The target is a mannose-6-phosphate isomerase type II C-terminal domain-containing protein.

Target sequence: MSLERSDRPWGNYEVLLETSTHKIKTITVKPGARLSLQRHQKRAEHWFIVSGTALVTIAENKFEKTANSSVDIEIGQLHRIENIGRTDLIFIEVQTGTYFGEDDIERVEDDFGRA

Starting binder: DEEGLSEEDEDKLDLVRYYAERYPNDLLRLFVLSIRLISEMSEPAKRRIARYFERRADNPAFREMASIVRIMMQ

Folding the sequences together gives this model.
């Protein structure tokens, strides 16, 4: 099962695997909610949309993504995902890097006051 | 390595393939059930399961499984 489950105002995530070079989560985002606009310096991320409809921000660009699509986020790129649909948005996040601590996260905008 | 895989690797491969056959259209369930098994495989075993999914990549779930396995290799 999951190593860690965390409830957040926007939804939840479950950590499925953590090794020295990878951390993998499933993430559920409530309709109309979005994660913080953020960047990090020690990891890259791969996102795969399992279900729902996402508006993905990378740097200054925005993309709509639906089930069976993926997004790659390079180290240092500003990024955000927003659930613009009416059902839960579920995606897989694969973090690749050498450090996955929360103190590497720089939140630029946050609907929930964590920036 | 081309030599026979360990018994533990063979068991993990068998189980991941079983889950893939059982849940071919439910990526999330397949992924949750199999990702730890895959992470514990030797490199040759990871390569074999990646090829298993790549040969079946017409299925989007299996295409993504293959991609993730390749990301996890090295």
């Amino acid at each position: 099962m999951s190593l860690e489950r965390s409830d957040r105002p926007w939804g939840n995530y479950e950590v499925l695997l953590e090794t020295s070079t990878h951390k993998i989560k499933t993430i559920t985002v409530k309709p109309g909610a979005r994660l913080s606009l953020q960047r990090h310096q020690k990891r890259a991320e791969h996102w795969f949309i399992v279900s729902g409809t996402a508006l993905v921000t990378i740097a200054e660009n925005k993309f709509e993504k639906t089930a069976n699509s993926s997004v790659d986020i390079e180290i240092g790129q500003l990024h955000r995902i927003e659930n613009i649909g009416r059902t839960d948005l579920i995606f897989i996040e694969v973090q690749t890097g050498t450090y996955f601590g929360e103190d590497d996260i720089e939140r630029v905008e946050d609907d929930f006051g964590r920036a | 390595d081309e030599e026979g895989l360990s018994e533990e690797d063979e068991d993990k491969l068998d189980l991941v393939r079983y889950y893939a056959e059982r849940y071919p259209n439910d990526l999330l369930r397949l992924f949750v059930l199999s990702i730890r098994l895959i992470s514990e495989m030797s490199e040759p075993a990871k390569r074999r399961i990646a090829r298993y999914f790549e040969r079946r990549a017409d299925n989007p779930a299996f295409r993504e499984m293959a991609s993730i396995v390749r990301i996890m290799m090295q």

The structures and binding effects described here are computed by models, not measured, and experiments could turn out differently.

What happens if the starting design, which is the first running best, takes two mutations on the binder's helix 4, Glu64 to Arg and Ile68 to Gln? The pair is predicted to impair binding by a large margin, so the starting design stays. Originally, Glu64 hydrogen-bonds to the target's His46 and also rests against the target's Phe48, while Ile68 covers the target's Val94. The model cannot place the variant reliably, so its new contacts are unknown. Losing a negative charge beside His46 and a nonpolar side chain beside Val94 may both hurt, but the round cannot separate them.

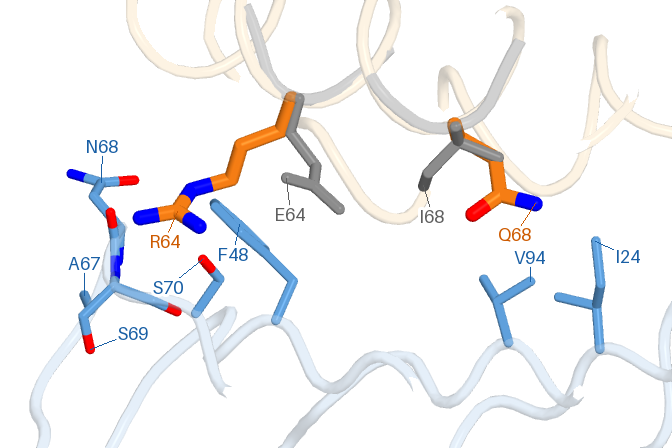
Glu64 to Arg and Ile68 to Gln, laid onto the earlier design's pose, with old side chains gray, new ones orange and target residues, including Phe48, Asn68 and Val94, blue. In every panel, a dashed line is a polar contact in that particular model; a bond that most other predictions lack is treated as absent in the text.

On helix 2, what does Ser39 to Asn do? Predicted affinity is essentially unchanged, and the mutation is not kept. Ser39 sits against the target's Leu17, and Asn39 does the same. Both side chains are small and polar, which probably explains why so little changes.

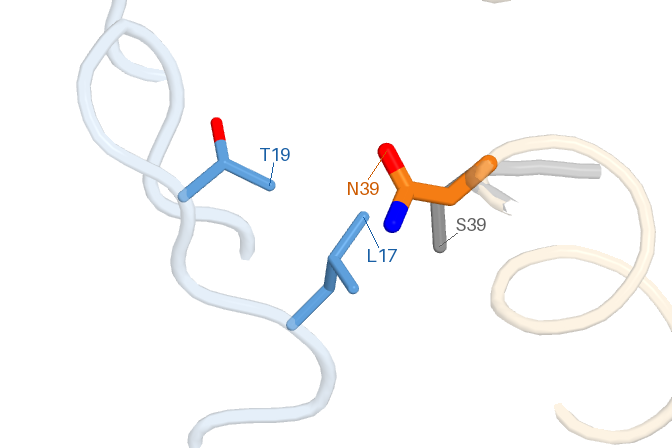
Ser39 to Asn, with the target's Leu17 and Thr19.

Another helix 2 position is Leu28; how does Met fare there? It ranks level with the running best and is not carried forward. Leu28 touches the target's Thr26, and Met28 touches both Thr26 and Val50. One nonpolar side chain replaces another of similar size, so the extra contact seems to be worth little in the prediction.

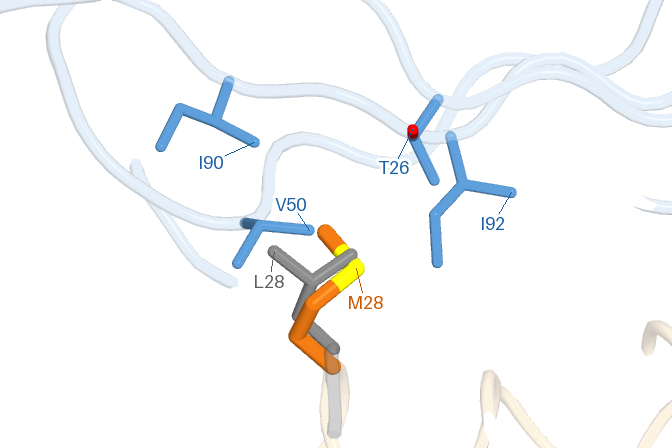
Leu28 to Met, with the target's Thr26, Val50, Ile90 and Ile92.

Suppose Ser39 to Ile on helix 2 is combined with Glu64 to Tyr on helix 4. Does the running best improve? No: the pair is far inferior by the score and is dropped. The original Ser39 meets the target's Leu17, and Glu64 holds its hydrogen bond to the target's His46. With no trustworthy placement for the variant, the contacts cannot show what replaces these. The loss of Glu64's negative charge is a plausible contributor, though Ile39 may share the blame.

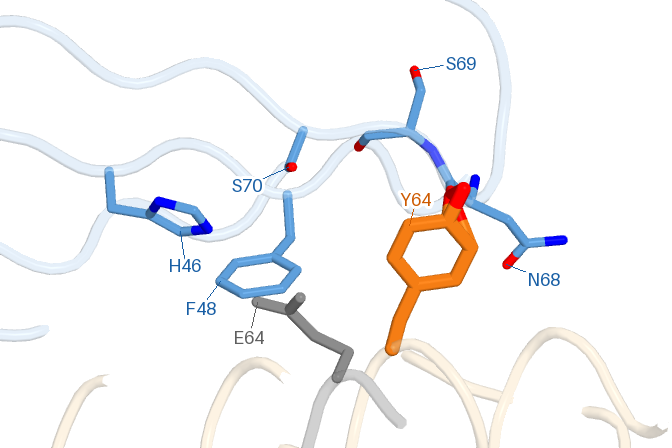
Glu64 to Tyr, with the target's His46, Phe48 and Asn68.

What if Val32, on helix 2, becomes the slightly larger Leu? This single mutation is computed to be unfavorable, and Val32 remains. Both side chains press on the target's Leu16, and the variant even gains a hydrogen bond from the binder's Arg36 side chain to the backbone of Leu16. The added bulk may suit this spot less well, but the contacts alone do not show why.

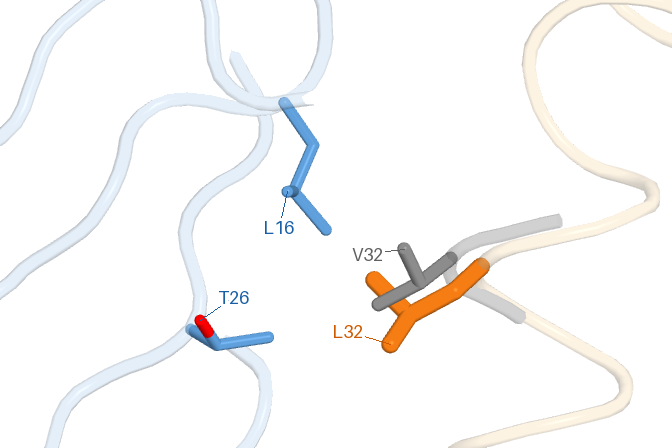
Val32 to Leu, with the target's Leu16 and Thr26.

Can the design accept Ile35 to Leu on helix 2 together with Ile71 to Pro on helix 4? Predicted affinity falls steeply, and neither mutation is kept. Ile35 lies against the target's Ile24; Ile71 uses its backbone to hydrogen-bond with the target's His22 and its side chain to cover His46. The variant has no dependable pose. Proline lacks the backbone N–H of other residues and tends to disrupt helices, so it is a likely culprit, but Leu35 is not cleared.

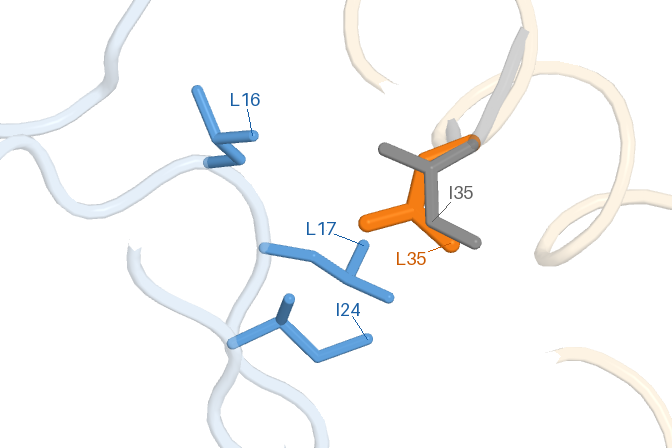
Ile35 to Leu, laid onto the earlier design's pose, with the target's Leu16, Leu17 and Ile24.

Near the end of helix 4, what does Met72 to Leu do? It is predicted to improve binding, and Leu72 joins the running best. Met72 makes only passing contact with the target's Leu17, His22 and Ile24, whereas Leu72 settles against His22. A firmer nonpolar contact may account for the gain, even though fewer target residues are involved.

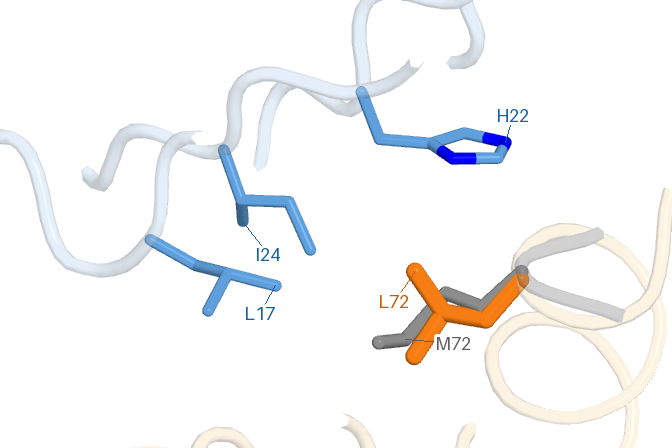
Met72 to Leu, with the target's Leu17, His22 and Ile24.

With Leu72 in place, how does the design respond to two helix 2 mutations, Phe31 to Tyr and Ile35 to Leu? The pair ranks far worse and is rejected. Tyr31 keeps Phe31's contacts with the target's Leu16, Ile24 and Ile92, while Leu35 keeps Ile24 and adds Leu16. Nothing is lost on paper. One possible cause is the polar hydroxyl that Tyr brings among nonpolar residues, but the two changes are not separated.

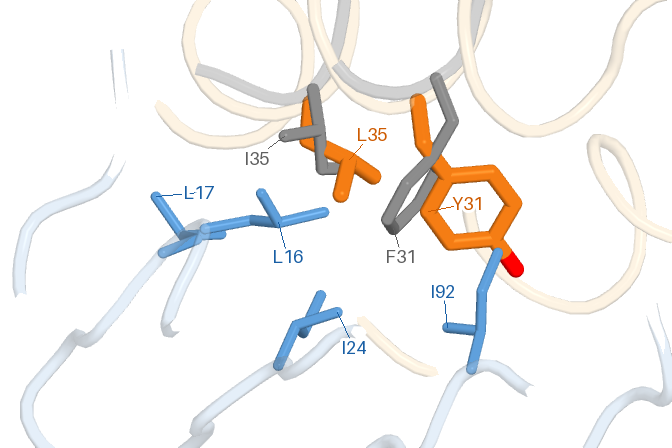
Phe31 to Tyr and Ile35 to Leu, with the target's Leu16, Leu17, Ile24 and Ile92.

What about Ala61 to Leu and Arg63 to Lys, both on helix 4? Together they are superior by the score, and both enter the running best. Ala61 has no lasting contact with the target, but the larger, nonpolar Leu61 reaches the target's Phe48. Arg63 only grazes the target's Asn68, and Lys63 loses even that. The new contact makes Leu61 the likelier source of the gain, though no round tests either mutation alone.

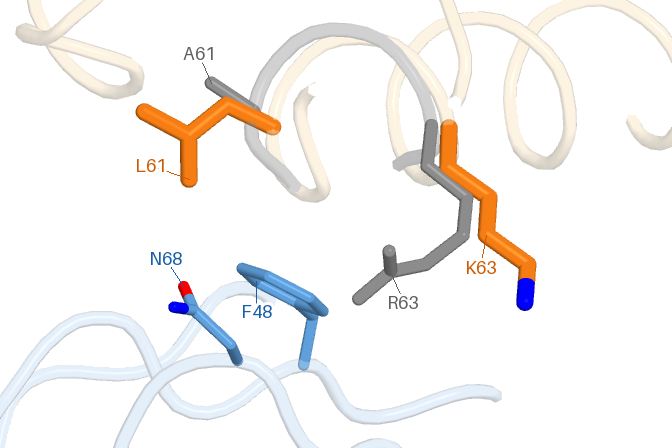
Ala61 to Leu and Arg63 to Lys, with the target's Phe48 and Asn68.

Back on helix 2, does an aromatic ring suit position 27, with Leu27 to Phe? Yes, predicted affinity rises, and Phe27 is carried forward. Leu27 touches the target's Phe48 and Ile92; Phe27 keeps only Phe48. Elsewhere, Leu28 loses its hold on the target's Ile90, and Leu61 loses its firm contact with Phe48. The contact count therefore does not explain the gain, but one aromatic ring against another is a reasonable guess.

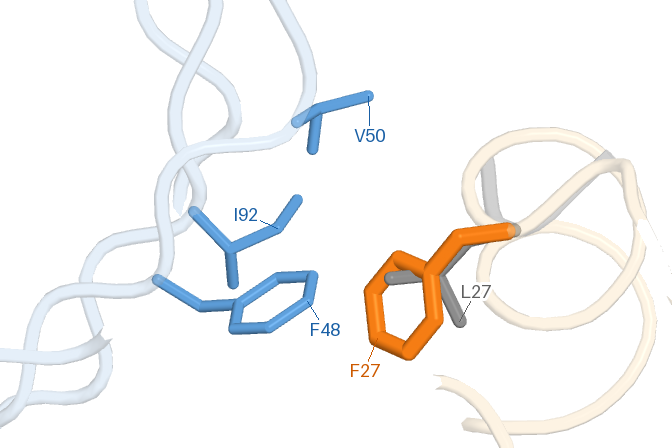
Leu27 to Phe, with the target's Phe48, Val50 and Ile92.

Now take Leu61 to Tyr and Glu64 to Leu, both on helix 4. Is the result better than the running best? It is much worse in the prediction, and both are discarded. Tyr61 finds no stable partner on the target. Leu64 stays near the target's Phe48 and gains Asn68, but the hydrogen bond to His46 is gone. Phe27 also shifts from Phe48 to the target's Val50, and Ile68 leaves Val94. A nonpolar side chain cannot replace Glu64's hydrogen bond, which may explain part of the drop.

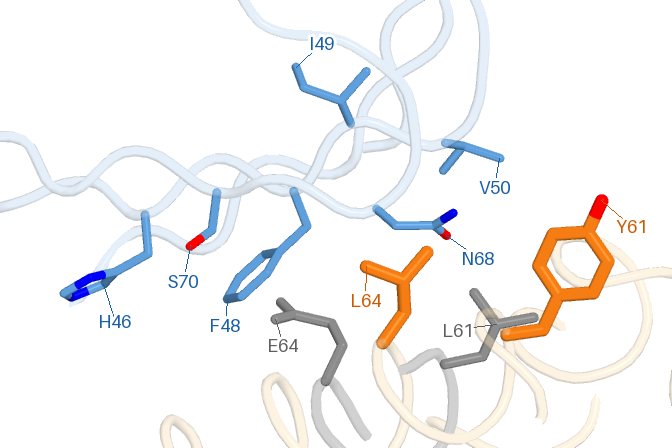
Glu64 to Leu and Leu61 to Tyr, with the target's His46, Phe48, Val50 and Asn68.

How do Val32 to Phe on helix 2 and Ile71 to Ser on helix 4 perform as a pair? They are computed to be strongly unfavorable, and the running best stands. Phe32 still meets the target's Leu16 and adds Met1. Ser71 keeps the backbone hydrogen bond to the target's His22 but no longer covers His46. Ser is probably too small and polar to do Ile71's work, while Phe32's extra bulk may also count against the pair.

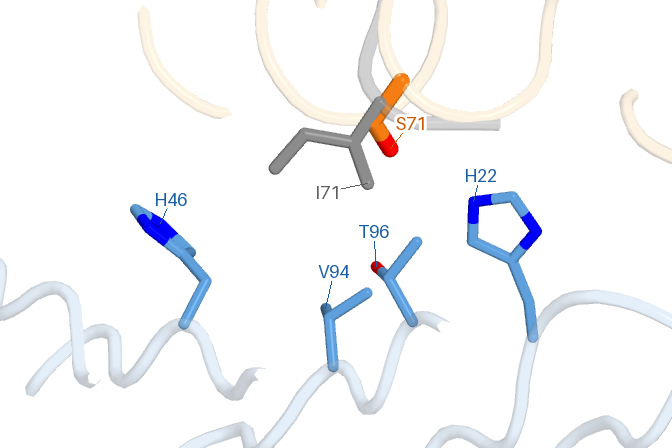
Ile71 to Ser, with the target's His22, His46, Val94 and Thr96.

What does Glu64 to Phe do on its own? It is predicted to impair binding, plainly though not drastically, so Glu64 stays. Phe64 touches the target's Phe48, Ile49, Asn68 and Ser69, more residues than Glu64 does, yet it gives up the hydrogen bond and contact with His46. Phe27 also moves off Phe48 and onto Val50. With no other mutation present, the round suggests that Glu64's polar, charged character matters more than added nonpolar surface.

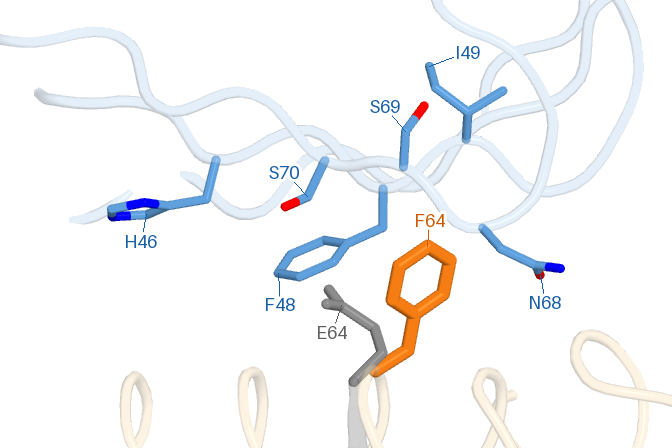
Glu64 to Phe, with the target's His46, Phe48, Ile49 and Asn68.

At Pro60, on helix 4, is Ile any different? The score hardly moves, and Pro60 is retained. Pro60 lightly touches the target's Asn68, and Ile60 makes that contact firmer. Arg36 gains a side-chain hydrogen bond to the backbone of the target's Leu16, and Leu61 regains Phe48. A nonpolar side chain facing polar Asn68 may offer little, and the other gains bring no visible benefit.

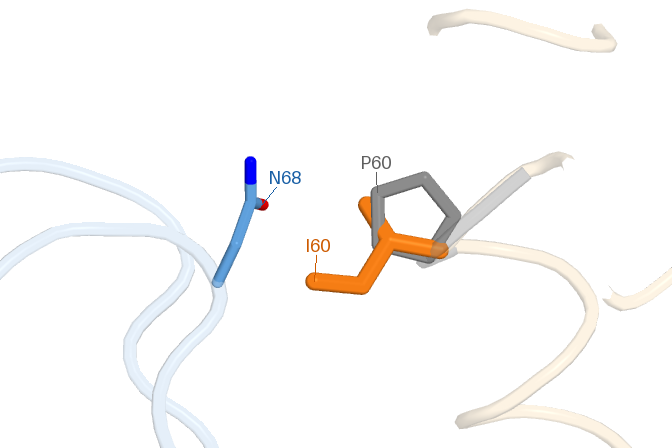
Pro60 to Ile, with the target's Asn68.

Would Leu28 to Ser on helix 2, joined by Glu64 to Tyr on helix 4, help? Predicted affinity drops sharply, and neither is adopted. Leu28 has only light contact with the target's Thr26, Val50 and Ile92, and Ser28 has none that lasts. Tyr64 keeps Phe48 but loses His46, which Ile71 also stops covering. The missing hydrogen bond at 64 is a likely factor, with the small, polar Ser28 possibly adding to it.

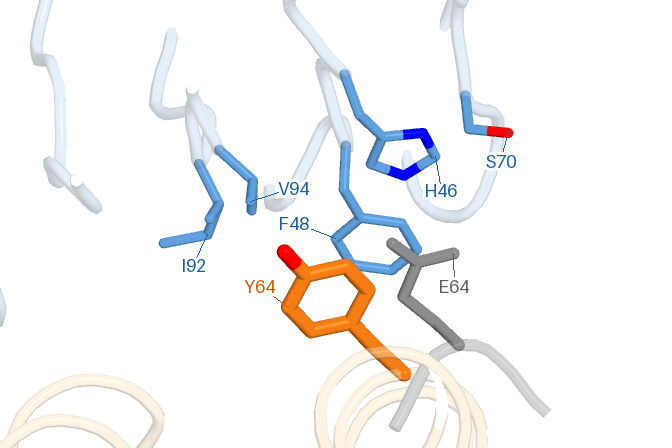
Glu64 to Tyr, with the target's His46, Phe48, Ile92 and Val94.

Two more helix 2 mutations come together: Leu28 to Ala and Phe31 to Tyr. Where do they rank? Far below the running best, so both are left out. Ala28 is too short to keep Leu28's light contacts. Tyr31 again touches the target's Leu16, Ile24 and Ile92, just as Phe31 does, and Ile68 loses Val94. The hydroxyl of Tyr31 in nonpolar surroundings may be costly, but Ala28 could be responsible instead.

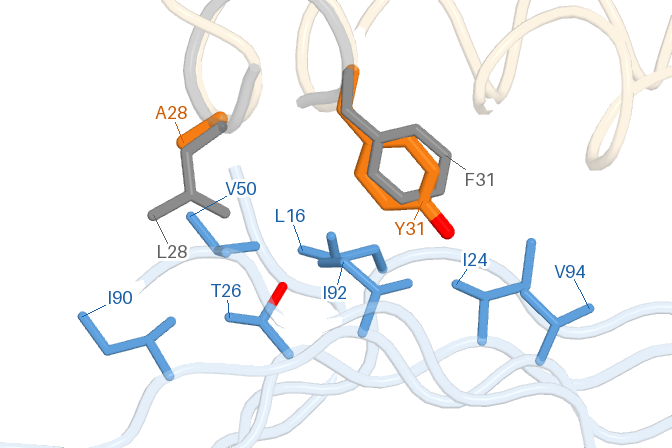
Phe31 to Tyr and Leu28 to Ala, with the target's Leu16, Ile24, Val50 and Ile92.

And what if Leu28 to Val on helix 2 accompanies Glu64 to Lys on helix 4? The pair is far inferior by the score, and the running best is unchanged. Val28 only brushes the target's Val50. Lys64 forms a side-chain hydrogen bond to the backbone of the target's Ile49 and touches Asn68, but loses His46 and Phe48. Phe27 leaves Phe48 as well, and Ile68 trades Val94 for Phe48. Reversing the charge at 64 probably hurts, although Val28's share is unknown.

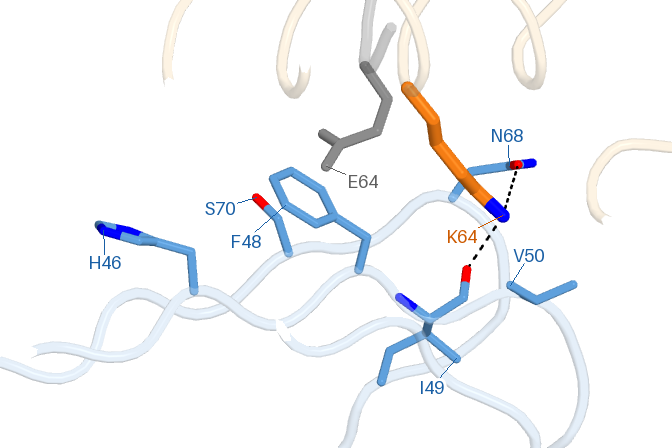
Glu64 to Lys, with the target's His46, Phe48, Ile49 and Asn68.

The overall best is the starting design with Leu27 to Phe, Ala61 to Leu, Arg63 to Lys and Met72 to Leu, and it is predicted to bind far better than the start.

Final binder: DEEGLSEEDEDKLDLVRYYAERYPNDFLRLFVLSIRLISEMSEPAKRRIARYFERRADNPLFKEMASIVRILMQ

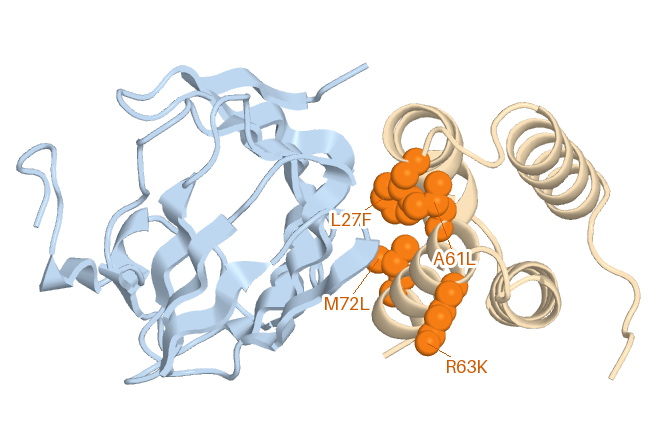
The whole final complex, with the target pale blue, the binder pale orange and the side chains that differ from the start as orange spheres.

For this target, the predictions favor a mostly nonpolar binder face with one well-placed acid. Glu64 is the clearest case: every replacement tried ranks worse, including Phe on its own, so the hydrogen bond to the target's His46 looks worth protecting even when a substitute touches more residues. On helix 2, an aromatic Phe27 against the target's Phe48 is favored, as is a compact Val32 against Leu16. Phe31 and Ile35 are best left alone, since Tyr31 and Leu35 appear only in pairs that fail badly, though neither is tested singly.

On helix 4, Leu72 against the target's His22 is favored, and Leu61 probably helps. Ile68 near Val94 and Ile71 near His22 and His46 seem to call for nonpolar side chains, but their replacements were always tested in company. Position 28 accepts Leu or Met; smaller residues there remain doubtful. Positions 39 and 60 tolerate the modest changes tried alone, Asn and Ile. Above all, the predictions advise against trading the acid at 64 for bulk or positive charge, and against judging a mutation by how many contacts it adds.